# Mutating a minibinder against a Paenibacillaceae PAS domain-containing protein

The target is a PAS domain-containing protein from Paenibacillaceae.

Target sequence, possibly a single domain: MSHTYELMEIARVGSLFLCGDWLEQVMTPERRSYVSGDDIDFDEDSFNALKRTLLLTERIDRSRRDVTCCLWVRRPDHPSRAETLIGGRSLPVEGHHIIEMGPELFRAFAGMPTSRIRSGGEETVYYPVRNSEEEIVGVLEVSVYGEPYFI

Starting binder sequence: MRERLERFARRIVRALAEYFRERGVDGLAPEFSASLRRLSSGDVDFMDFHDDLFDIVAEYFIR

This is the structural model for those sequences.
């Protein structure tokens, strides 16, 4: 049985607590024009607030331990691409990931929450994240990875 | 940034009150408003407001 509706509720509530203005403080013009190998100065308090909120969102459903969350941002100079900004508990200290957007993620950036289920049983929801001006500045991803990988 | 966070706080409270009202969970709107008043009065900072509010929401979420 699909968990998509439960994940959508998690994403809807989590997106209310993810302050898009924090996201904008992290995504400075320097960060948006990132060149590999350079140090990037960003607002650590806003980053830590986003990280904490993602960790809380992963645990909002107390009956589950297998939910993972991350935040996607869009690059203005690459309209078909998105990159991971911050991940929840499972994302190690990695560089960012840049991908070509699939239709679900693209529609979420356009304001439509979406979901998908992959053949392996992984379920993913994408939900818009808004700033105080109600502009979409990112997308929250909520996934069930298929199984608790700590077991 | 403070003015933006206060605007965001008012939006969170409004959205949550509506969310739970739509789901038939009455009585939470006063709790959300009290949290907002504690933030406005300076009794708590924004992160405390945010975390305290999230704890309330999490308690009722699994319903």
């Amino acid at each position: 049985m699909s968990h998509t509706y439960e994940l959508m509720e998690i994403a809807r509530v989590g997106s209310l607590f993810l302050c898009g203005d924090w996201l904008e403080q992290v995504m400075t013009p320097e960060r948006r024009s990132y060149v590999s190998g350079d140090d990037i100065d960003f607002d650590e308090d806003s980053f830590n607030a986003l990280k904490r909120t993602l960790l809380l969102t992963e645990r909002i459903d107390r009956s589950r331990r297998d939910v993972t969350c991350c935040l996607w941002v869009r690059r203005p100079d690459h309209p078909s691409r998105a990159e991971t900004l911050i991940g929840g508990r499972s994302l190690p200290v990695e560089g960012h990931h840049i991908i070509e957007m699939g239709p679900e993620l693209f529609r979420a950036f356009a304001g439509m929450p979406t979901s998908r289920i992959r053949s392996g049983g992984e379920e993913t929801v994408y939900y818009p994240v808004r700033n105080s001006e109600e502009e979409i500045v990112g997308v929250l991803e909520v996934s069930v990875y298929g199984e608790p990988y700590f077991i | 940034m403070r003015e933006r966070l206060e605007r965001f706080a008012r939006r969170i409270v409004r959205a949550l009150a509506e969310y739970f009202r739509e789901r038939g969970v009455d009585g939470l709107a006063p709790e959300f408003s009290a949290s907002l008043r504690r933030l406005s009065s300076g009794d708590v900072d924004f992160m405390d407001f945010h975390d305290d509010l999230f704890d309330i929401v999490a308690e009722y979420f699994i319903r």

All structures and outcomes described here are computed, and none has been measured in an experiment.

## R4K and L53I

In the binder's first helix, R4 forms salt bridges with target D21 and E24. In its third, L53 rests on target F17. What do R4K and L53I do?

Prediction: The modelled interaction gets stronger, and this candidate becomes the parent, the design on which further mutations are made. K4 touches D21 without either salt bridge, and I53 still meets F17. These contacts do not explain the gain.

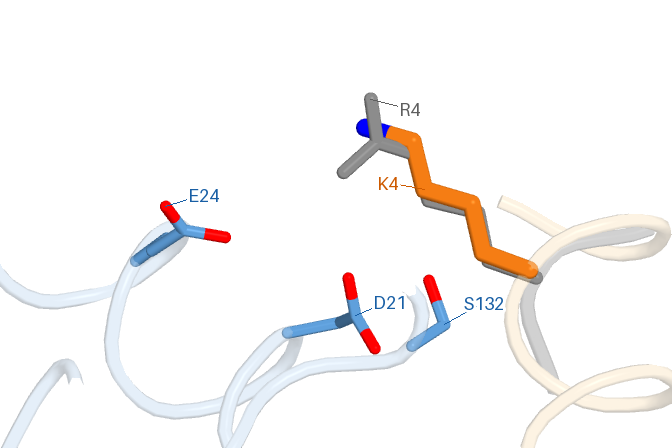
Binder R4K near target D21, E24 and S132, with the old side chain gray, the new one orange and target residues blue. Dashes in these pictures mark polar contacts in a single prediction; a bond that most other predictions lack is treated as absent in the text.

## F8Y and V57A

Binder F8, in helix 1, nestles among target L16, L18, C19, N131 and S132, while V57, in helix 3, touches target F17. How does F8Y fare with V57A?

Prediction: The pair is predicted to weaken binding greatly and is dropped. Y8 keeps only C19 and S132. A57 still reaches F17, though alanine probably covers the ring less well. Either mutation could be responsible.

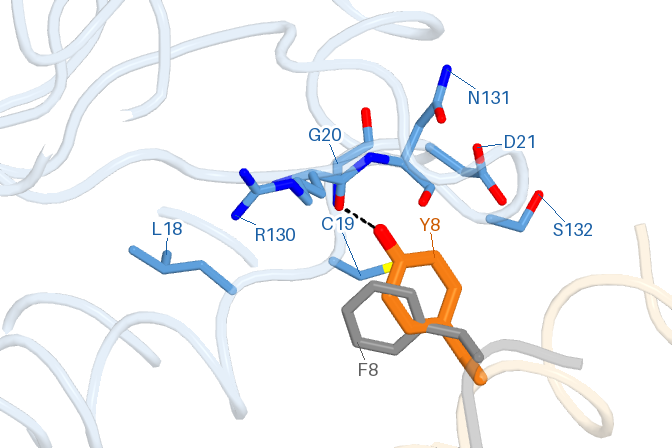
Binder F8Y among target residues including L18, C19, N131 and S132.

## F8Y and A58R

What if F8Y comes instead with A58R, at a helix 3 position that only grazes target I60?

Prediction: Modelled binding is about the same, so the parent stays. Y8 now hydrogen-bonds to the backbone of target G20, D21, R130 and S132. R58 bonds to the target R59 backbone and lies against I60 and the like-charged R62. This casts suspicion on V57A in the previous candidate, although A58R could be offsetting a cost of tyrosine.

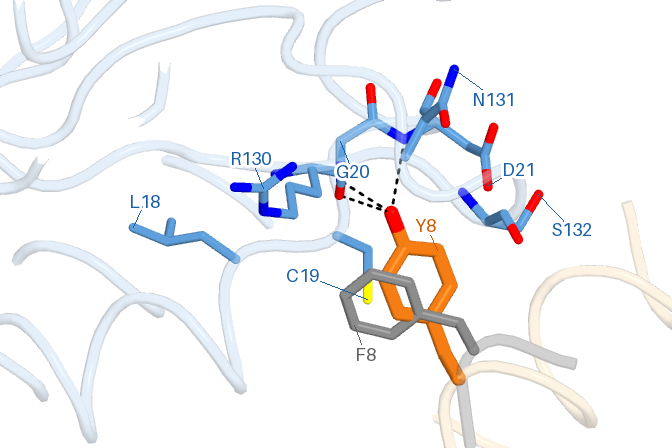
Binder F8Y with nearby target residues including G20, D21, R130 and S132.

## A15E and R23N

Along helix 1, A15 touches target L16, and R23 makes a salt bridge with target E9 near R12. What follows from A15E and R23N?

Prediction: The candidate is predicted to bind worse and is set aside. E15 still meets target L16, but N23 has no lasting contact, and binder F61 loses part of its packing. The missing salt bridge is a plausible cause.

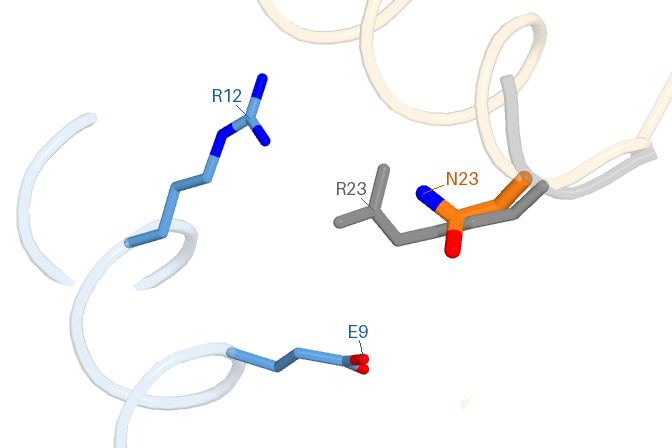
Binder R23N beside target E9 and R12.

## E22G and F54L

Binder E22, in helix 1, brushes target R12, and F54, in helix 3, lies across target F17, L56 and I60. How do E22G and F54L affect binding?

Prediction: The modelled interaction gets much weaker, and neither mutation is kept. The binder shifts, L54 misses I60, and G22 has no stable partner. Leucine may underfill the hydrophobic patch, while glycine may loosen its helix.

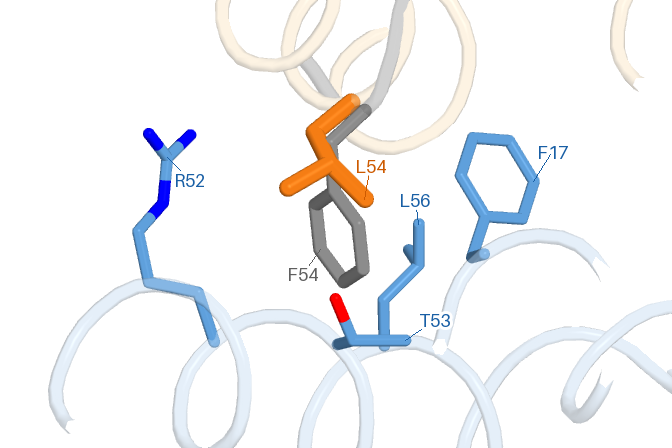
Binder F54L near target F17, R52, T53 and L56, with the old binder overlaid on the new pose.

## F8L and R23K

Binder F8 sits between the target's C19 and S132 loops, and R23 pairs with target E9. What happens with F8L and R23K?

Prediction: Together they are predicted to be very harmful, leaving the parent in place. K23 preserves the salt bridge and hydrogen-bonds to target Y5, whereas L8 retains only C19. Losing the aromatic ring seems the likelier problem.

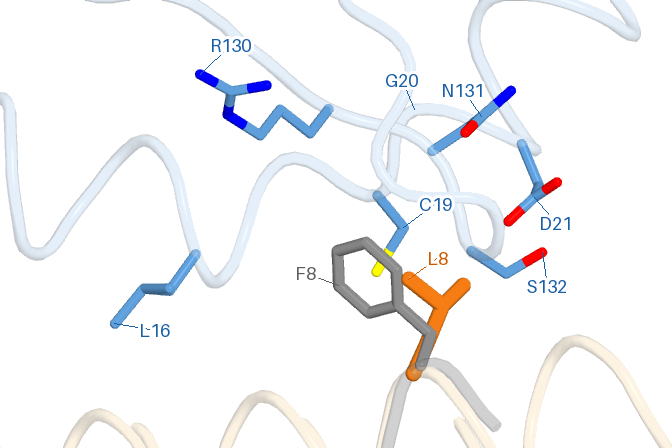
Binder F8L amid target residues including L16, C19, N131 and S132.

## F46T and V57A

In helix 3, F46 leans on target W22 and V57 on target F17. What is the effect of F46T with V57A?

Prediction: This candidate is predicted to bind far worse and is discarded. Both smaller residues keep their partners but probably bury less surface, and binder M1 and K4 leave target D21. V57A has now featured in two large losses, though never alone.

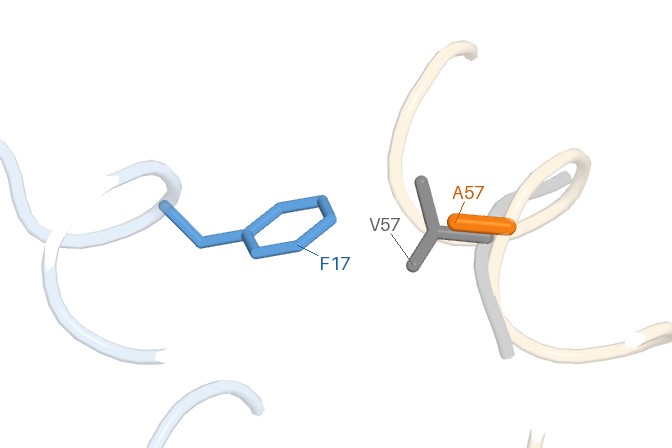
Binder V57A beside target F17, with the old binder overlaid on the new pose.

## R11D and I62Y

Binder R11, in helix 1, touches target E134 and hydrogen-bonds to the N131 backbone. I62, in helix 3, hardly reaches target D61. How do R11D and I62Y fare?

Prediction: Modelled binding weakens sharply, so the parent stands. Y62 hydrogen-bonds to target D61 and the backbone of R62 and S63, but D11 makes no persistent contact. Its negative charge may be unwelcome near target E133 and E134.

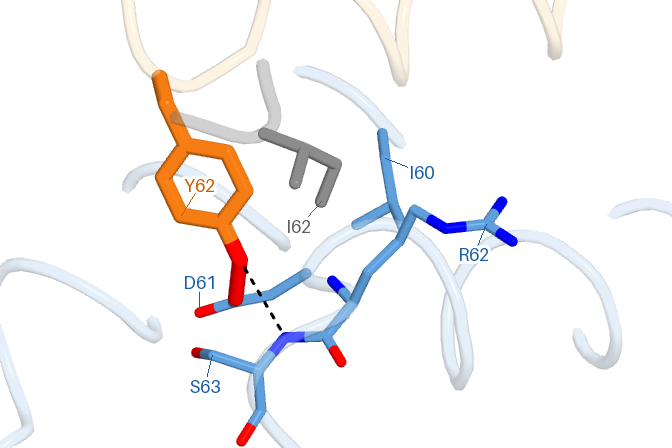
Binder I62Y near target I60, D61, R62 and S63.

## R7W and R23F

Binder R7 and R23, both in helix 1, form salt bridges with target E133 and E9 respectively. What comes of R7W and R23F?

Prediction: The pair is predicted to weaken binding greatly and is not retained. W7 rests on target S132, while F23 only skims E9. The rings apparently cannot make up for the lost charge pairs.

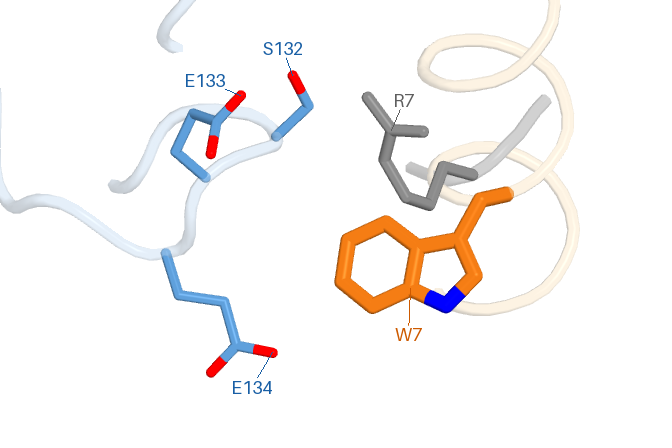
Binder R7W beside target S132, E133 and E134.

## R11E and L16R

Binder R11 meets target N131 and E134, while the binder's L16, also in helix 1, lies against the target's L16 and F17. What about R11E with L16R?

Prediction: The candidate is predicted to bind far worse and is dropped. Its placement is too uncertain to assign contacts. An acid facing an acidic loop and a charge entering a hydrophobic patch could both contribute.

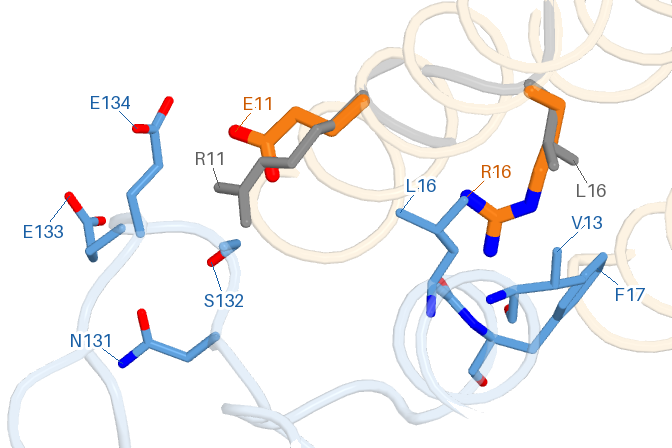
Binder R11E and L16R overlaid on the parent's pose, near target residues including L16, F17, E133 and E134.

## R7E and F61D

Binder R7 pairs with target E133, and F61, late in helix 3, contacts target E9, I10, V13, I60 and D61. What do R7E and F61D change?

Prediction: The modelled interaction gets far weaker, and the parent remains. The binder moves, E7 finds no regular partner, and binder D61 forms a salt bridge with target R62. That seems a poor exchange for the ring's packing and the E133 bridge.

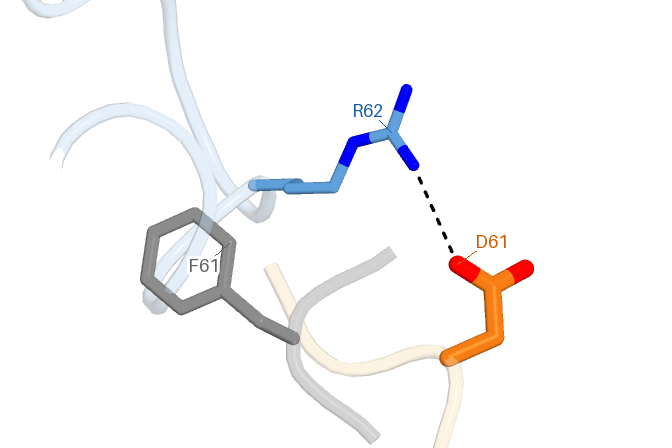
Binder F61D near target R62, with the old binder overlaid on the new pose.

## R11N and L16M

With binder R11 against target N131 and E134, and binder L16 against target L16 and F17, how do R11N and L16M turn out?

Prediction: They are predicted to be harmless but bring no clear gain, so neither is adopted. N11 hydrogen-bonds to the target S132 backbone, M16 keeps F17, and binder R14 gains a salt bridge with E134. Position 11 apparently need not be positive.

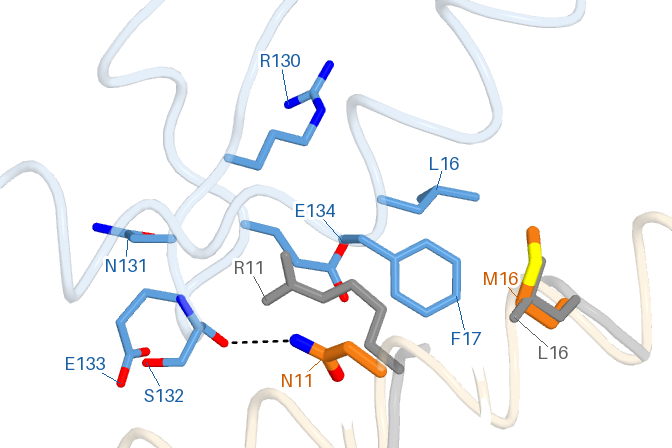
Binder R11N and L16M with target residues including L16, F17, S132 and E134.

## A15E and Y19F

Binder A15 touches target L16. One turn along, Y19 hydrogen-bonds to target E9 and lies on R12 and V13. What results from A15E with Y19F?

Prediction: The pair is predicted to strengthen binding, making this the new parent. E15 stays on target L16, and F19 packs against E9, R12 and V13, so the hydroxyl appears dispensable. Neither mutation can be credited alone, but R23N now looks the likelier cause of the earlier loss with A15E.

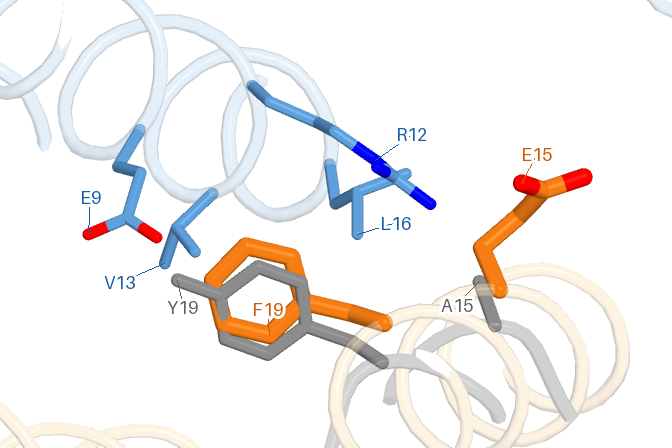
Binder Y19F and A15E beside target E9, R12, V13 and L16.

## E15Y and F61H

Binder E15 rests on target L16, while F61 spans target E9, I10, V13, I60 and D61. How does the new parent respond to E15Y and F61H?

Prediction: Modelled binding becomes much weaker, and both are discarded. Y15 keeps its partner, but H61 holds only I60. The smaller, more polar histidine probably suits this largely hydrophobic site poorly.

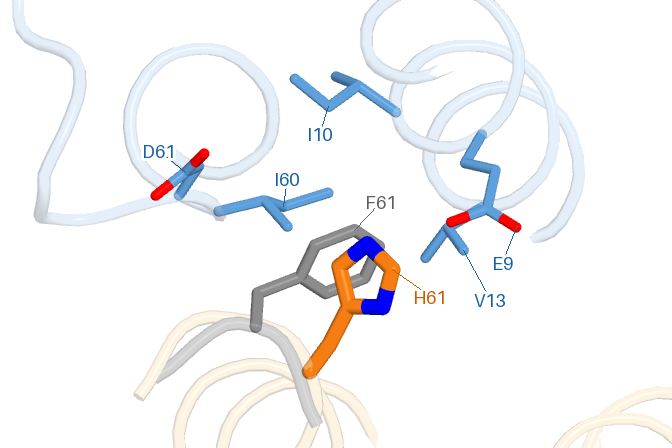
Binder F61H among target E9, I10, V13, I60 and D61.

## K4L and F46Q

Binder K4 touches target D21, and F46 meets target W22. What happens with K4L and F46Q?

Prediction: The combination is predicted to be very harmful and is left behind. L4 moves to target S132, Q46 scarcely reaches W22, and binder F8 loses target N131 and S132. Disturbed packing at either aromatic site could explain the loss.

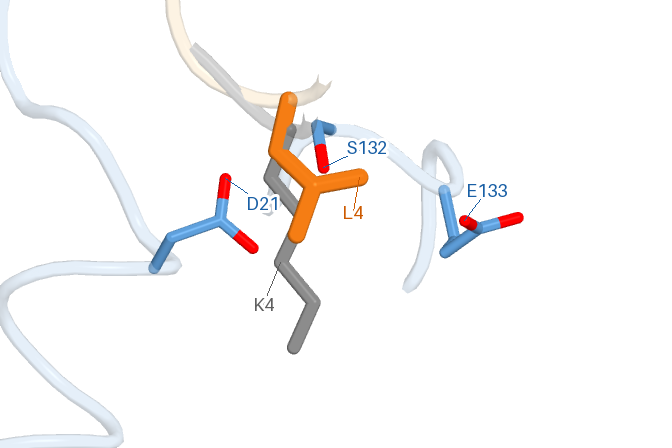
Binder K4L near target D21, S132 and E133.

## R11Y and I12A

In this parent, R11 lies against target E134 and the like-charged R130, while its neighbor I12 touches target F17. What do R11Y and I12A do?

Prediction: The candidate is predicted to bind better and becomes the parent. Y11 contacts target L16, R130 and E134, A12 meets target L16, and binder H50 regains a hydrogen bond to target T53. Tyrosine may relieve repulsion while adding packing, though its share cannot be separated from alanine's.

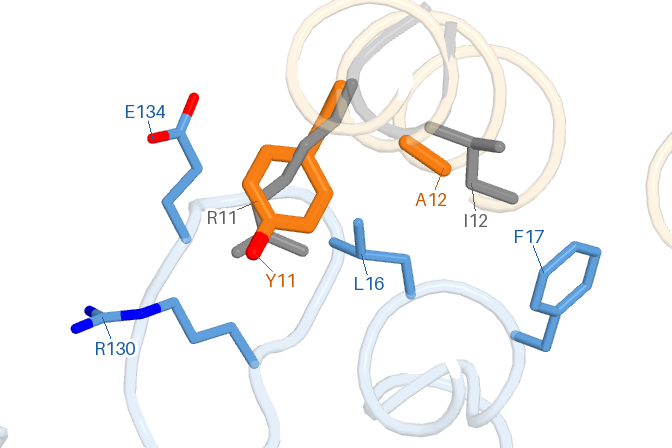
Binder R11Y and I12A with target L16, F17, R130 and E134.

## Y11H and L16A

Binder Y11 covers target L16, R130 and E134, and binder L16 sits on target L16 and F17. How do Y11H and L16A fare?

Prediction: The modelled interaction gets much weaker, so the parent is unchanged. H11 only brushes E134, and A16 hardly reaches either former partner. Both side chains are probably too small to maintain the packing.

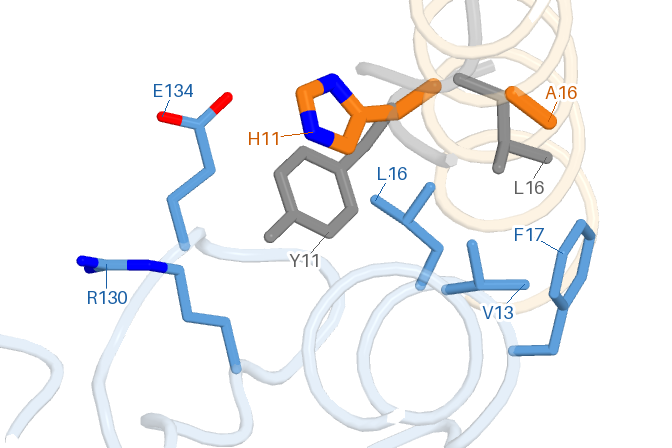
Binder L16A and Y11H near target V13, L16, F17, R130 and E134.

## E22D and F54Y

Binder E22 now forms a salt bridge with target R12, and F54 contacts target F17, L56 and I60. What follows from E22D and F54Y?

Prediction: Modelled binding is essentially unchanged, and the parent is kept. D22 maintains the bridge, while Y54 preserves the packing and hydrogen-bonds to the L56 backbone. Retaining the charge and the ring seems sufficient.

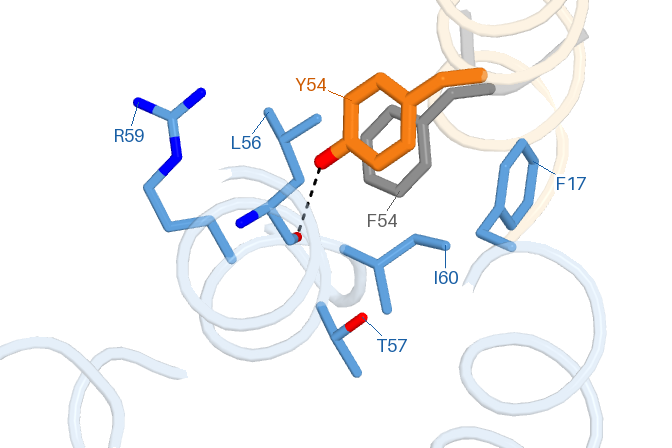
Binder F54Y beside target F17, L56, T57, R59 and I60.

## M1K and F54L

At the binder's N terminus, M1 rests against target D21, W22 and Q25, while F54 lies on target F17, L56 and I60. What is the effect of M1K with F54L?

Prediction: The pair is predicted to weaken binding and is not carried forward. K1 has no settled contact, and L54 again misses I60. Lost packing at either position may be the reason.

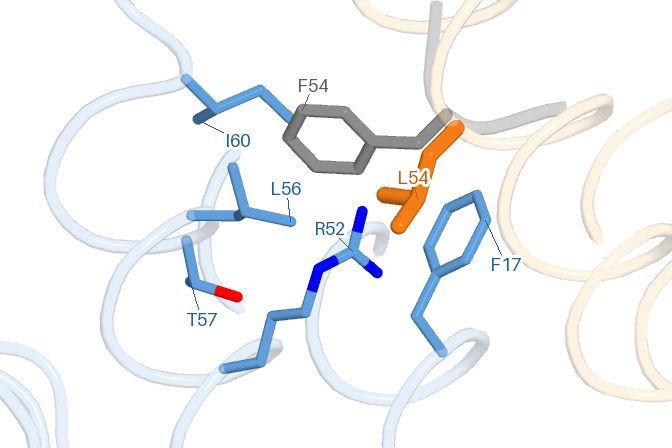
Binder F54L near target F17, R52, L56, T57 and I60.

## What does this target want from a binder?

The best design carries R4K, R11Y, I12A, A15E, Y19F and L53I. It is predicted to bind far better than the starting design, with a confidently modelled interface.

Final binder sequence: MREKLERFARYAVRELAEFFRERGVDGLAPEFSASLRRLSSGDVDFMDFHDDIFDIVAEYFIR

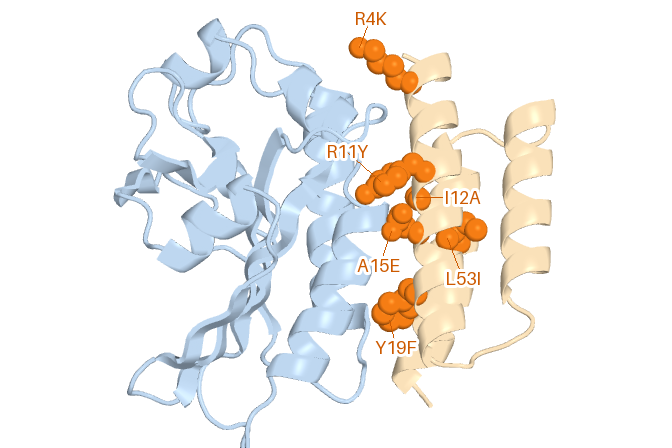
The final complex, with the target pale blue, the binder pale orange and side chains that differ from the start as orange spheres.

The predictions favor broad hydrophobic coverage from binder helices 1 and 3, although mutations always came in pairs, so preferences at single positions are inferred. Aromatic rings carry much of the interface: binder F8 by target C19 and S132, F19 on target V13, F46 on target W22, F54 across target F17, L56 and I60, and F61 by target I10 and V13. Tyrosine appears tolerable at 54 and possibly at 8. Around target F17, the favored design has aliphatic side chains at binder positions 16, 53 and 57, plus H50, which was never varied.

At the edges, the predictions favor keeping binder M1, positive residues at 7 and 23 opposite target E133 and E9, and an acid at 22 opposite target R12. Binder position 11 does best as tyrosine, paired with alanine at 12.

They argue against acids at binder positions 7 and 11, arginine or alanine at 16, and smaller side chains at 8, 46, 54, 57 or 61. New hydrogen bonds or salt bridges did not rescue the modelled binding of candidates that gave up the ring at 8, 46, 54 or 61.